# Mutational analysis of a nanobody against an Omnitrophica phage protein

Target, a phage protein from an Omnitrophica bacterium: MGIRKIINKFSVGKQKNAFYAVVKCSDCGEEVRVRIESSSDFQAEYDKNNPEHCYTIKKEIIGKNCYNLMKISLALTREARLLFADTQDCEFIAFKRETEHAT

Starting nanobody (VHH): EVQLVESGGGQVETGGSLRLSCQASGSVSSIELIAWFRQRPGKEREFVATIDASSGTTTYGSSVKGRFTISRDNAKSTVYLQMNSLKPEDTAVYYCYAQTESGSSWGQGTQVTVSS

Co-folded model of the target and the binder:
């Protein structure tokens, strides 16, 4: 398991809406957790063919087992619900709102 | 946010040496690792070396192990890549990479050219 857990860090509780994505490396199977901050990571979209698609999030990360460069792109509604995920060199596992336990 | 600036690239003959520098600024304390990647002509970016911010543990790609050394100077927020015994196959754009909990940052790259 390669998920980094910073559940008790107060930094999560300072954000209006914080989220995380979990991906799994296609080469070695390491699971990696990526923090997403709505105030900085949400890129606004306007797509007349898909008006639900309001935000895109793009992240690049490496794991610590094989240093494979993984890329993810998440499409969200205005309410930050996941519409779809595109990935390179990894498998998408989850997109979730951070818990409020670290306030 | 973390910003990275590479320097030290250039042209050198086979067998020569170069030292690359990567200076980090911004949220430097959030960095979990620094790495060097390179992009050879016609190839995708490939891993070269990394140093873990907390442990200082280094790891190298197989094609550079024994010839390249990654090191750091925490007081200057700078990571170095010492490249010895350079070969034409080492010709590439070298990128500094920093990873934090929330993402990654890349430098703009510095060209290294190794002539025959």
């Amino acid at each position: 398991m390669g998920i980094r857990k910073i559940i008790n860090k107060f930094s999560v509780g300072k954000q209006k809406n914080a989220f995380y994505a979990v991906v799994k490396c296609s080469d070695c199977g390491e699971e990696v957790r990526v923090r997403i901050e709505s105030s900085s990571d949400f890129q606004a979209e306007y797509d007349k063919n898909n008006p639900e698609h309001c935000y895109t999030i793009k992240k690049e990360i490496i794991g610590k087992n094989c240093y494979n460069l993984m890329k993810i792109s998440l499409a969200l509604t205005r309410e930050a619900r996941l519409l779809f995920a595109d990935t390179q060199d990894c498998e998408f596992i989850a997109f979730k709102r951070e818990t409020e336990h670290a306030t | 946010e973390v910003q990275l600036v590479e320097s030290g690239g250039g042209q050198v003959e086979t067998g020569g040496s170069l030292r690359l520098s990567c200076q980090a600024s911004g949220s430097v304390s959030s960095i979990e690792l620094i790495a060097w990647f390179r992009q050879r002509p016609g190839k995708e970016r490939e891993f070269v070396a990394t140093i873990d911010a907390s442990s200082g543990t280094t790891t190298y790609g197989s094609s550079v192990k024994g010839r390249f050394t990654i090191s750091r100077d925490n007081a200057k927020s700078t990571v170095y890549l010492q490249m010895n015994s350079l070969k034409p196959e080492d010709t590439a754009v070298y990128y500094c990479y920093a990873q934090t909990e929330s993402g990654s940052s890349w430098g703009q790259g510095t060209q290294v050219t190794v002539s025959s």

The site comprised target strands bearing Arg35 and Lys59 to Ile61, together with loop residues Ile62, Lys64, Tyr67 and Leu69. The binder's CDR3 met the strands and Ile62, while CDR1, CDR2 and framework residues covered the loop positions. Numbering is sequential along each chain and follows no antibody scheme. All structures and binding outcomes were computed predictions, not measurements.

## Trial 1: Ser104 to Glu

For Ser104 to Glu, predicted binding was lower than for the starting design, the first incumbent. In CDR3, Ser104 had hydrogen-bonded to the backbone of target Glu60, whereas the variant could not be placed reliably. Repulsion between the two glutamates may have been responsible.

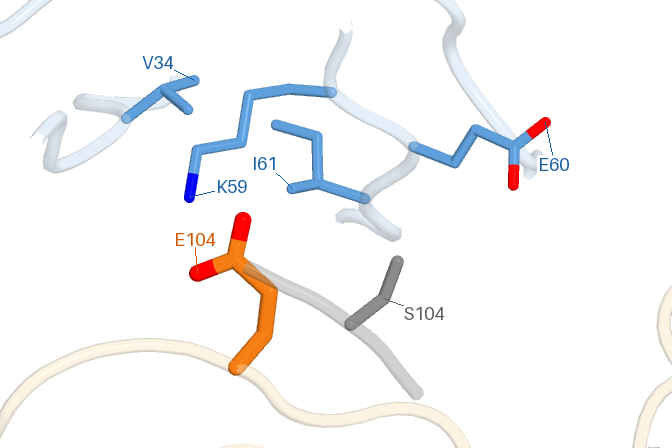
Ser104 to Glu, with the old side chain gray, the new one orange, and target Val34, Lys59, Glu60 and Ile61 blue. These views use one predicted model apiece and draw its polar contacts as dashes; only those that persist from model to model count as bonds in the text.

## Trial 2: Glu32 to Val

For Glu32 to Val, the computed verdict was unfavorable. Glu32 in CDR1 had only grazed target Lys64, yet the variant had no dependable binding mode. So light a contact explained little, although charge attraction may have mattered.

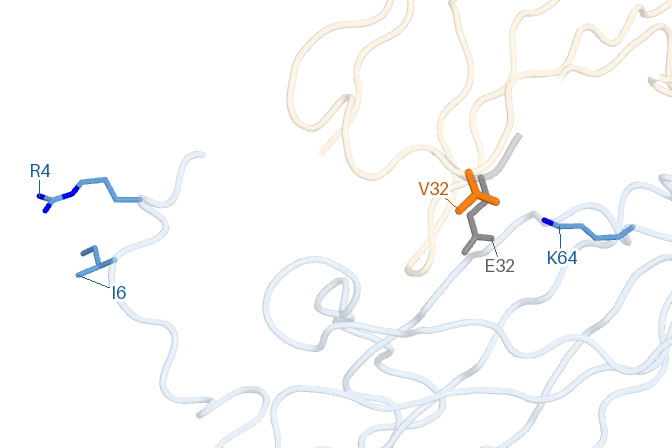
Glu32 to Val, with target Arg4, Ile6 and Lys64.

## Trial 3: Leu33 to Met, Glu101 to Leu, Ser102 to Val

Predicted affinity for this triple variant fell sharply, and its placement became uncertain. Binder Leu33 had rested against target Ile62 and Lys64. Binder Glu101 and Ser102 had both touched target Arg35, and their backbones had hydrogen-bonded to Arg35 and Lys59, respectively. The loss could not be assigned to any one mutation.

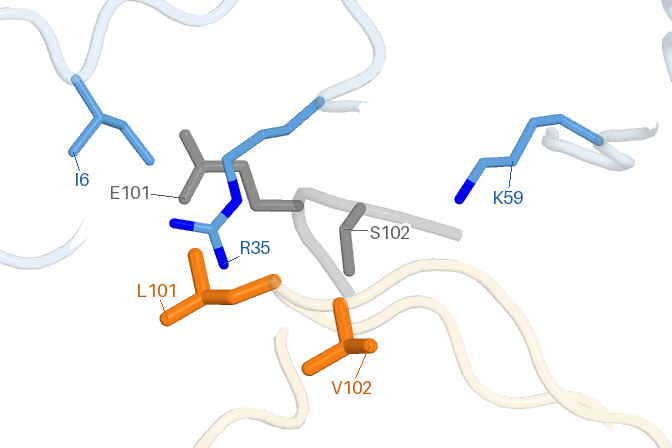
Ser102 to Val and Glu101 to Leu, overlaid on the earlier pose, with target Ile6, Arg35 and Lys59.

## Trial 4: Gln99 to Tyr

Gln99 to Tyr was predicted to make the binder far inferior to the incumbent. Gln99 in CDR3 had lain against target Ile61 and Ile62 and hydrogen-bonded to the Ile62 backbone. No convincing complex emerged with tyrosine, whose rigid ring was probably too bulky there.

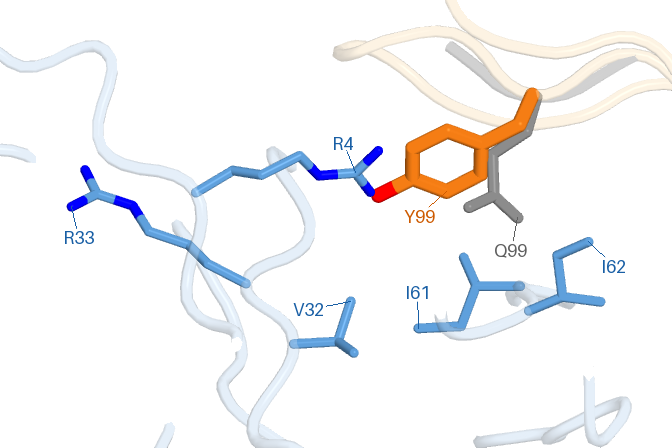
Gln99 to Tyr, overlaid on the earlier pose, with target Arg4, Val32, Arg33, Ile61 and Ile62.

## Trial 5: Glu32 to Asp, Glu101 to Tyr, Ser104 to Ala

Modelled binding after these mutations improved, and the variant became the incumbent. The shorter Asp32 formed a salt bridge with target Lys64, while Tyr101 preserved the backbone hydrogen bond and packing with target Arg35. Ala104 settled against target Glu60, and their backbones hydrogen-bonded. Either new interaction could have helped, but this trial did not separate them.

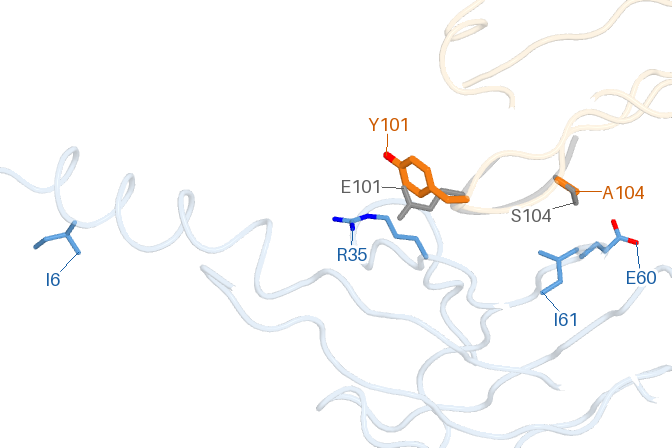
Glu101 to Tyr and Ser104 to Ala, with target Ile6, Arg35, Glu60 and Ile61.

## Trial 6: Val28 to Ile, Asp32 to Glu, Thr57 to Ser

The model indicated impaired binding for this combination. Binder positions 28 and 57 had no persistent target contact before or after. Target Lys64 lost its salt bridges to both binder position 32 and binder Asp52, and Ala104 lost its backbone bond to target Glu60. These losses plausibly accounted for the decline.

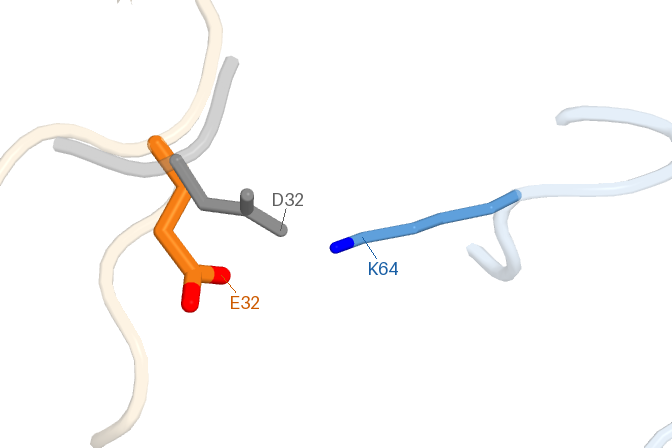
Asp32 to Glu, with target Lys64.

## Trial 7: Thr59 to Arg, Tyr97 to Asn, Tyr101 to Leu

For these three mutations, predicted binding was lower. Binder Arg59 kept the contact with target Tyr67 and added a hydrogen bond to the backbone of target Asn65. However, Asn97 touched target Ile62 without tyrosine's hydrogen bond, and Leu101 retained only the backbone bond to target Arg35. The losses apparently outweighed the gains, which included packing between binder Asp32 and target Lys64.

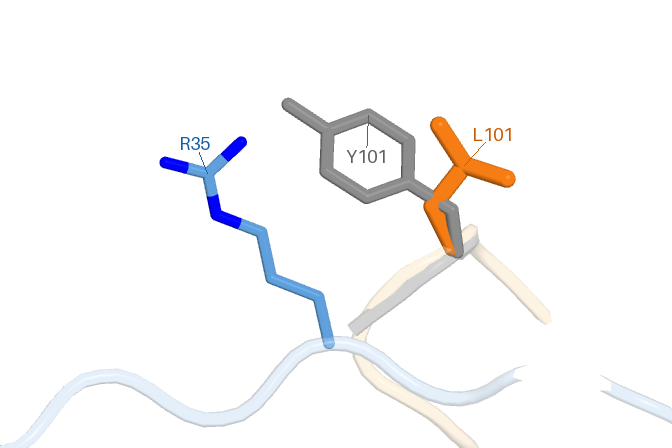
Tyr101 to Leu, with target Arg35.

## Trial 8: Thr59 to Leu, Tyr97 to Ile, Gln99 to Met

The computed verdict on this set was neutral, so the incumbent stayed. Binder Leu59 still met target Tyr67, Ile97 met Ile62, and Met99 met Ile61 and Ile62. Both hydrogen bonds to the Ile62 backbone disappeared, suggesting that hydrophobic packing could compensate on this nonpolar patch.

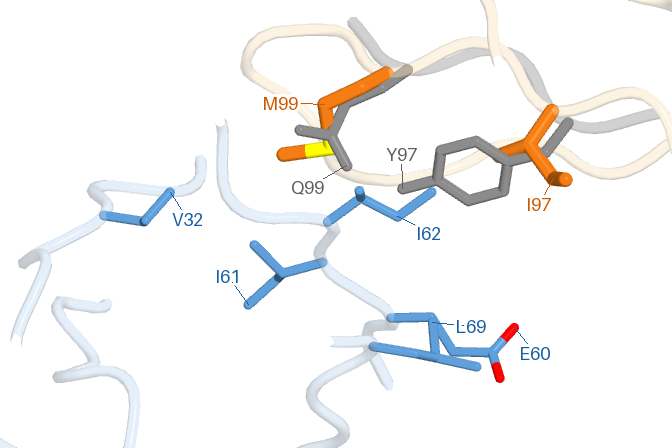
Gln99 to Met and Tyr97 to Ile, with target Val32, Glu60, Ile61, Ile62 and Leu69.

## Trial 9: Asp32 to Glu, Thr57 to Ser, Ser102 to Asn

Predicted affinity for this variant went down. Asn102 kept the backbone hydrogen bond to target Lys59, and Ser57 made no lasting contact. Target Lys64 again lost both salt bridges, along with its packing against binder Leu33, and binder Tyr97 lost its hydrogen bond to target Ile62. The parallel with trial 6 pointed to Asp32 to Glu, although both trials also included Thr57 to Ser.

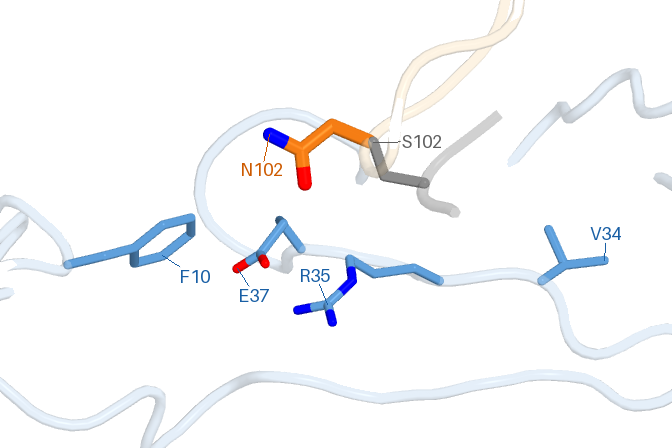
Ser102 to Asn, with target Phe10, Val34, Arg35 and Glu37.

## Trial 10: Asp32 to Tyr, Leu33 to Tyr, Ala104 to Tyr

The three tyrosines were predicted to leave the binder far inferior to the incumbent. They replaced smaller residues that had engaged target Lys64, Ile62 and Glu60, and no trustworthy pose resulted. Crowding and loss of the Asp32 charge were both possible causes.

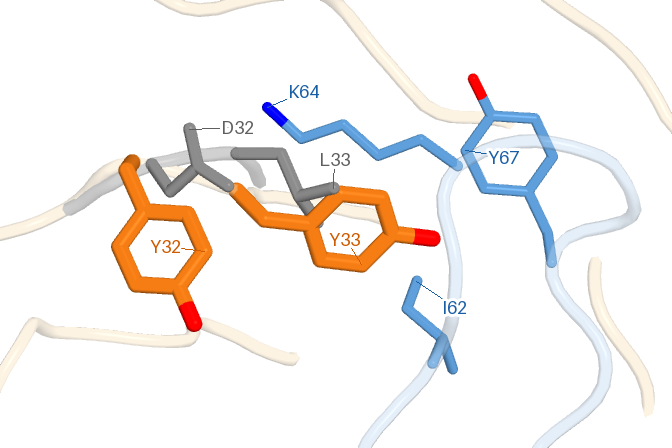
Leu33 to Tyr and Asp32 to Tyr, overlaid on the earlier pose, with target Ile62, Lys64 and Tyr67.

## Trial 11: Tyr101 to Gln, Ser102 to Asp, Gly103 to Asp

Modelled binding after these CDR3 mutations was greatly reduced, and the complex was poorly defined. The backbones of Tyr101 and Ser102 had bonded to target Arg35 and Lys59, while Gly103 had brushed target Val34 and Glu60. Replacing glycine may have strained the loop or brought a like charge near Glu60, but its effect was not isolated.

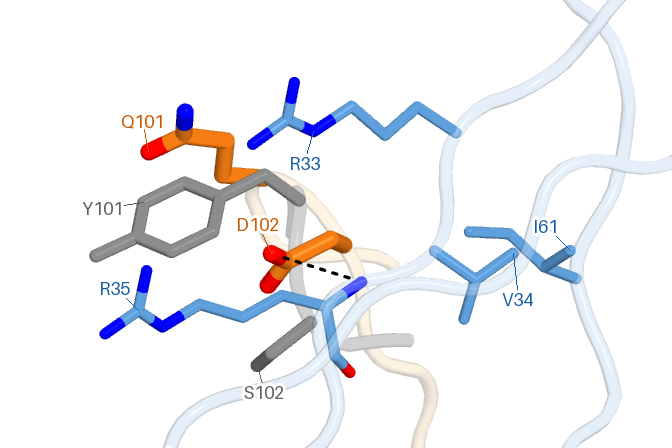
Ser102 to Asp and Tyr101 to Gln, with target Arg33, Val34, Arg35 and Ile61.

## Trial 12: Leu33 to Phe

For Leu33 to Phe, the model indicated severely impaired binding. Leucine had fitted against target Ile62 and Lys64, whereas the variant found no reliable position. Since both side chains are hydrophobic, size and shape probably made the difference.

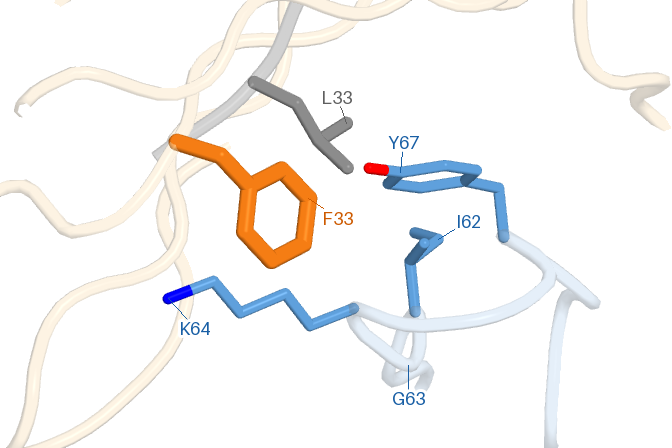
Leu33 to Phe, with target Ile62, Gly63, Lys64 and Tyr67.

## Trial 13: Leu33 to Met, Tyr101 to Ile, Gly103 to Tyr

For this combination, predicted binding was much lower, and the new contacts could not be established. Methionine may have fitted target Ile62 and Lys64 less well than branched leucine, or Tyr103 may have crowded target Val34 and Glu60. An effect of Ile101 beside target Arg35 also remained possible.

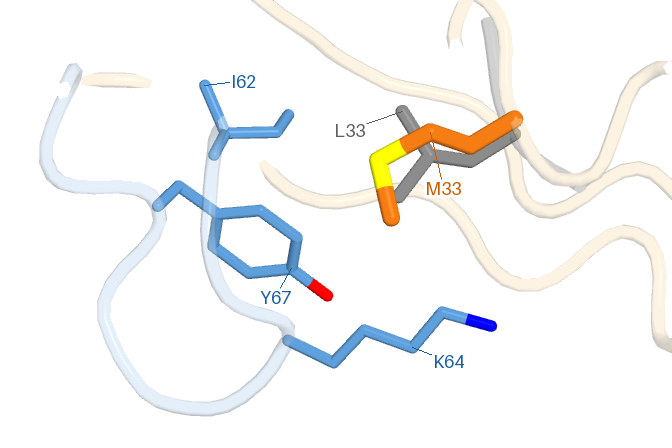
Leu33 to Met, with target Ile62, Lys64 and Tyr67.

## Trial 14: Tyr101 to Glu

For Tyr101 to Glu, the computed verdict was strongly favorable, and this reversion became the incumbent. Glu101 kept the backbone bond to target Arg35 but lacked tyrosine's packing, and the salt bridge from binder Asp32 to target Lys64 disappeared. The contacts therefore did not explain the gain, though longer-range attraction to the positive Arg35 may have contributed.

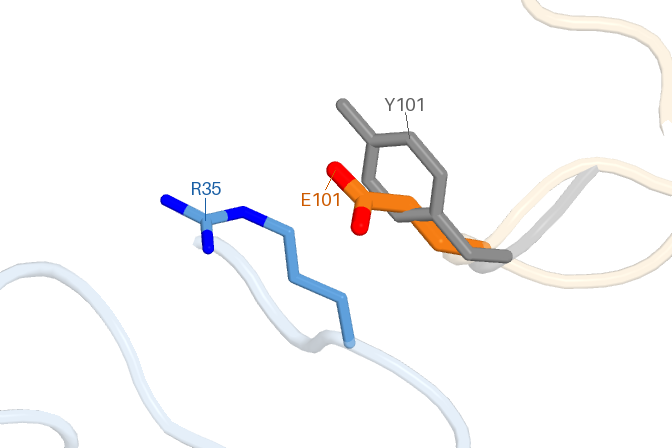
Tyr101 to Glu, with target Arg35.

## Trial 15: Glu101 to Asp

Predicted affinity for the Glu101 to Asp variant stayed about the same, and the incumbent was retained. Asp101 maintained the backbone bond to target Arg35 and also packed against it. Negative charge thus appeared to matter more here than side-chain length.

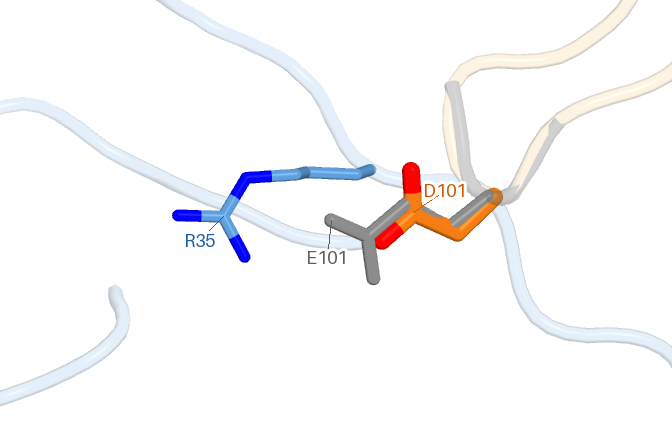
Glu101 to Asp, with target Arg35.

## Trial 16: Ala104 to Ser

Ala104 to Ser was predicted to make the binder far inferior to the incumbent. Serine still hydrogen-bonded to the backbone of target Glu60, but alanine's packing and backbone-to-backbone bond were lost. A small nonpolar side chain presumably let the two main chains pair closely.

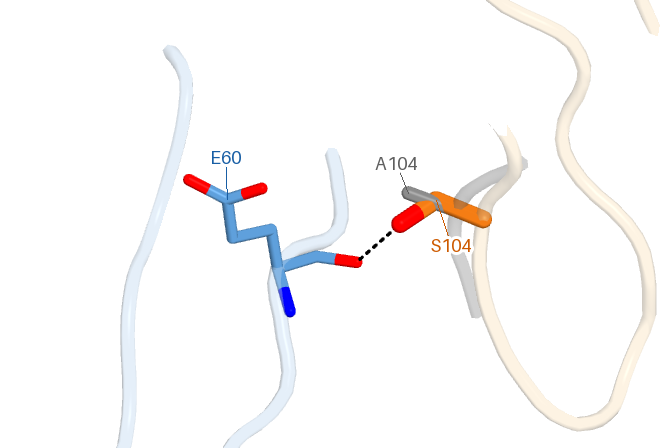
Ala104 to Ser, with target Glu60.

## The resulting design

The best design was the one from trial 14: EVQLVESGGGQVETGGSLRLSCQASGSVSSIDLIAWFRQRPGKEREFVATIDASSGTTTYGSSVKGRFTISRDNAKSTVYLQMNSLKPEDTAVYYCYAQTESGASWGQGTQVTVSS

It differed from the start only by Glu32 to Asp and Ser104 to Ala. Its predicted binding was far better, and its interface was modelled with moderate confidence.

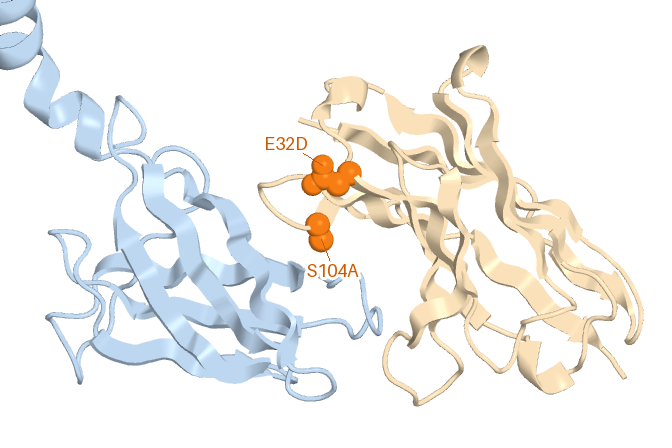
The final complex, with the target pale blue, the binder pale orange, and the mutated Asp32 and Ala104 side chains as orange spheres.

## What the predictions favored

Along the target strands, the predictions favored a CDR3 that used its backbone at positions 101, 102 and 104 to bond with Arg35, Lys59 and Glu60. Position 104 did best with small, nonpolar alanine, and position 101 with either acidic residue.

Around target Ile62, binder Leu33, Tyr97 and Gln99 supplied the packing, and one set of nonaromatic hydrophobic replacements at 59, 97 and 99 was tolerated. Binder Phe47, Thr50 and Thr59 covered target Tyr67, Trp106 met target Glu60 and Leu69, and Asp52 paired with target Lys64. Aspartate seemed preferable at binder position 32, although it was never introduced alone and its salt bridge did not persist.

The predictions argued against aromatic rings at binder positions 33 and 99, valine at 32, and serine or glutamate at 104. Keeping Ser102 and Gly103 also appeared prudent, though that evidence came only from combined mutations.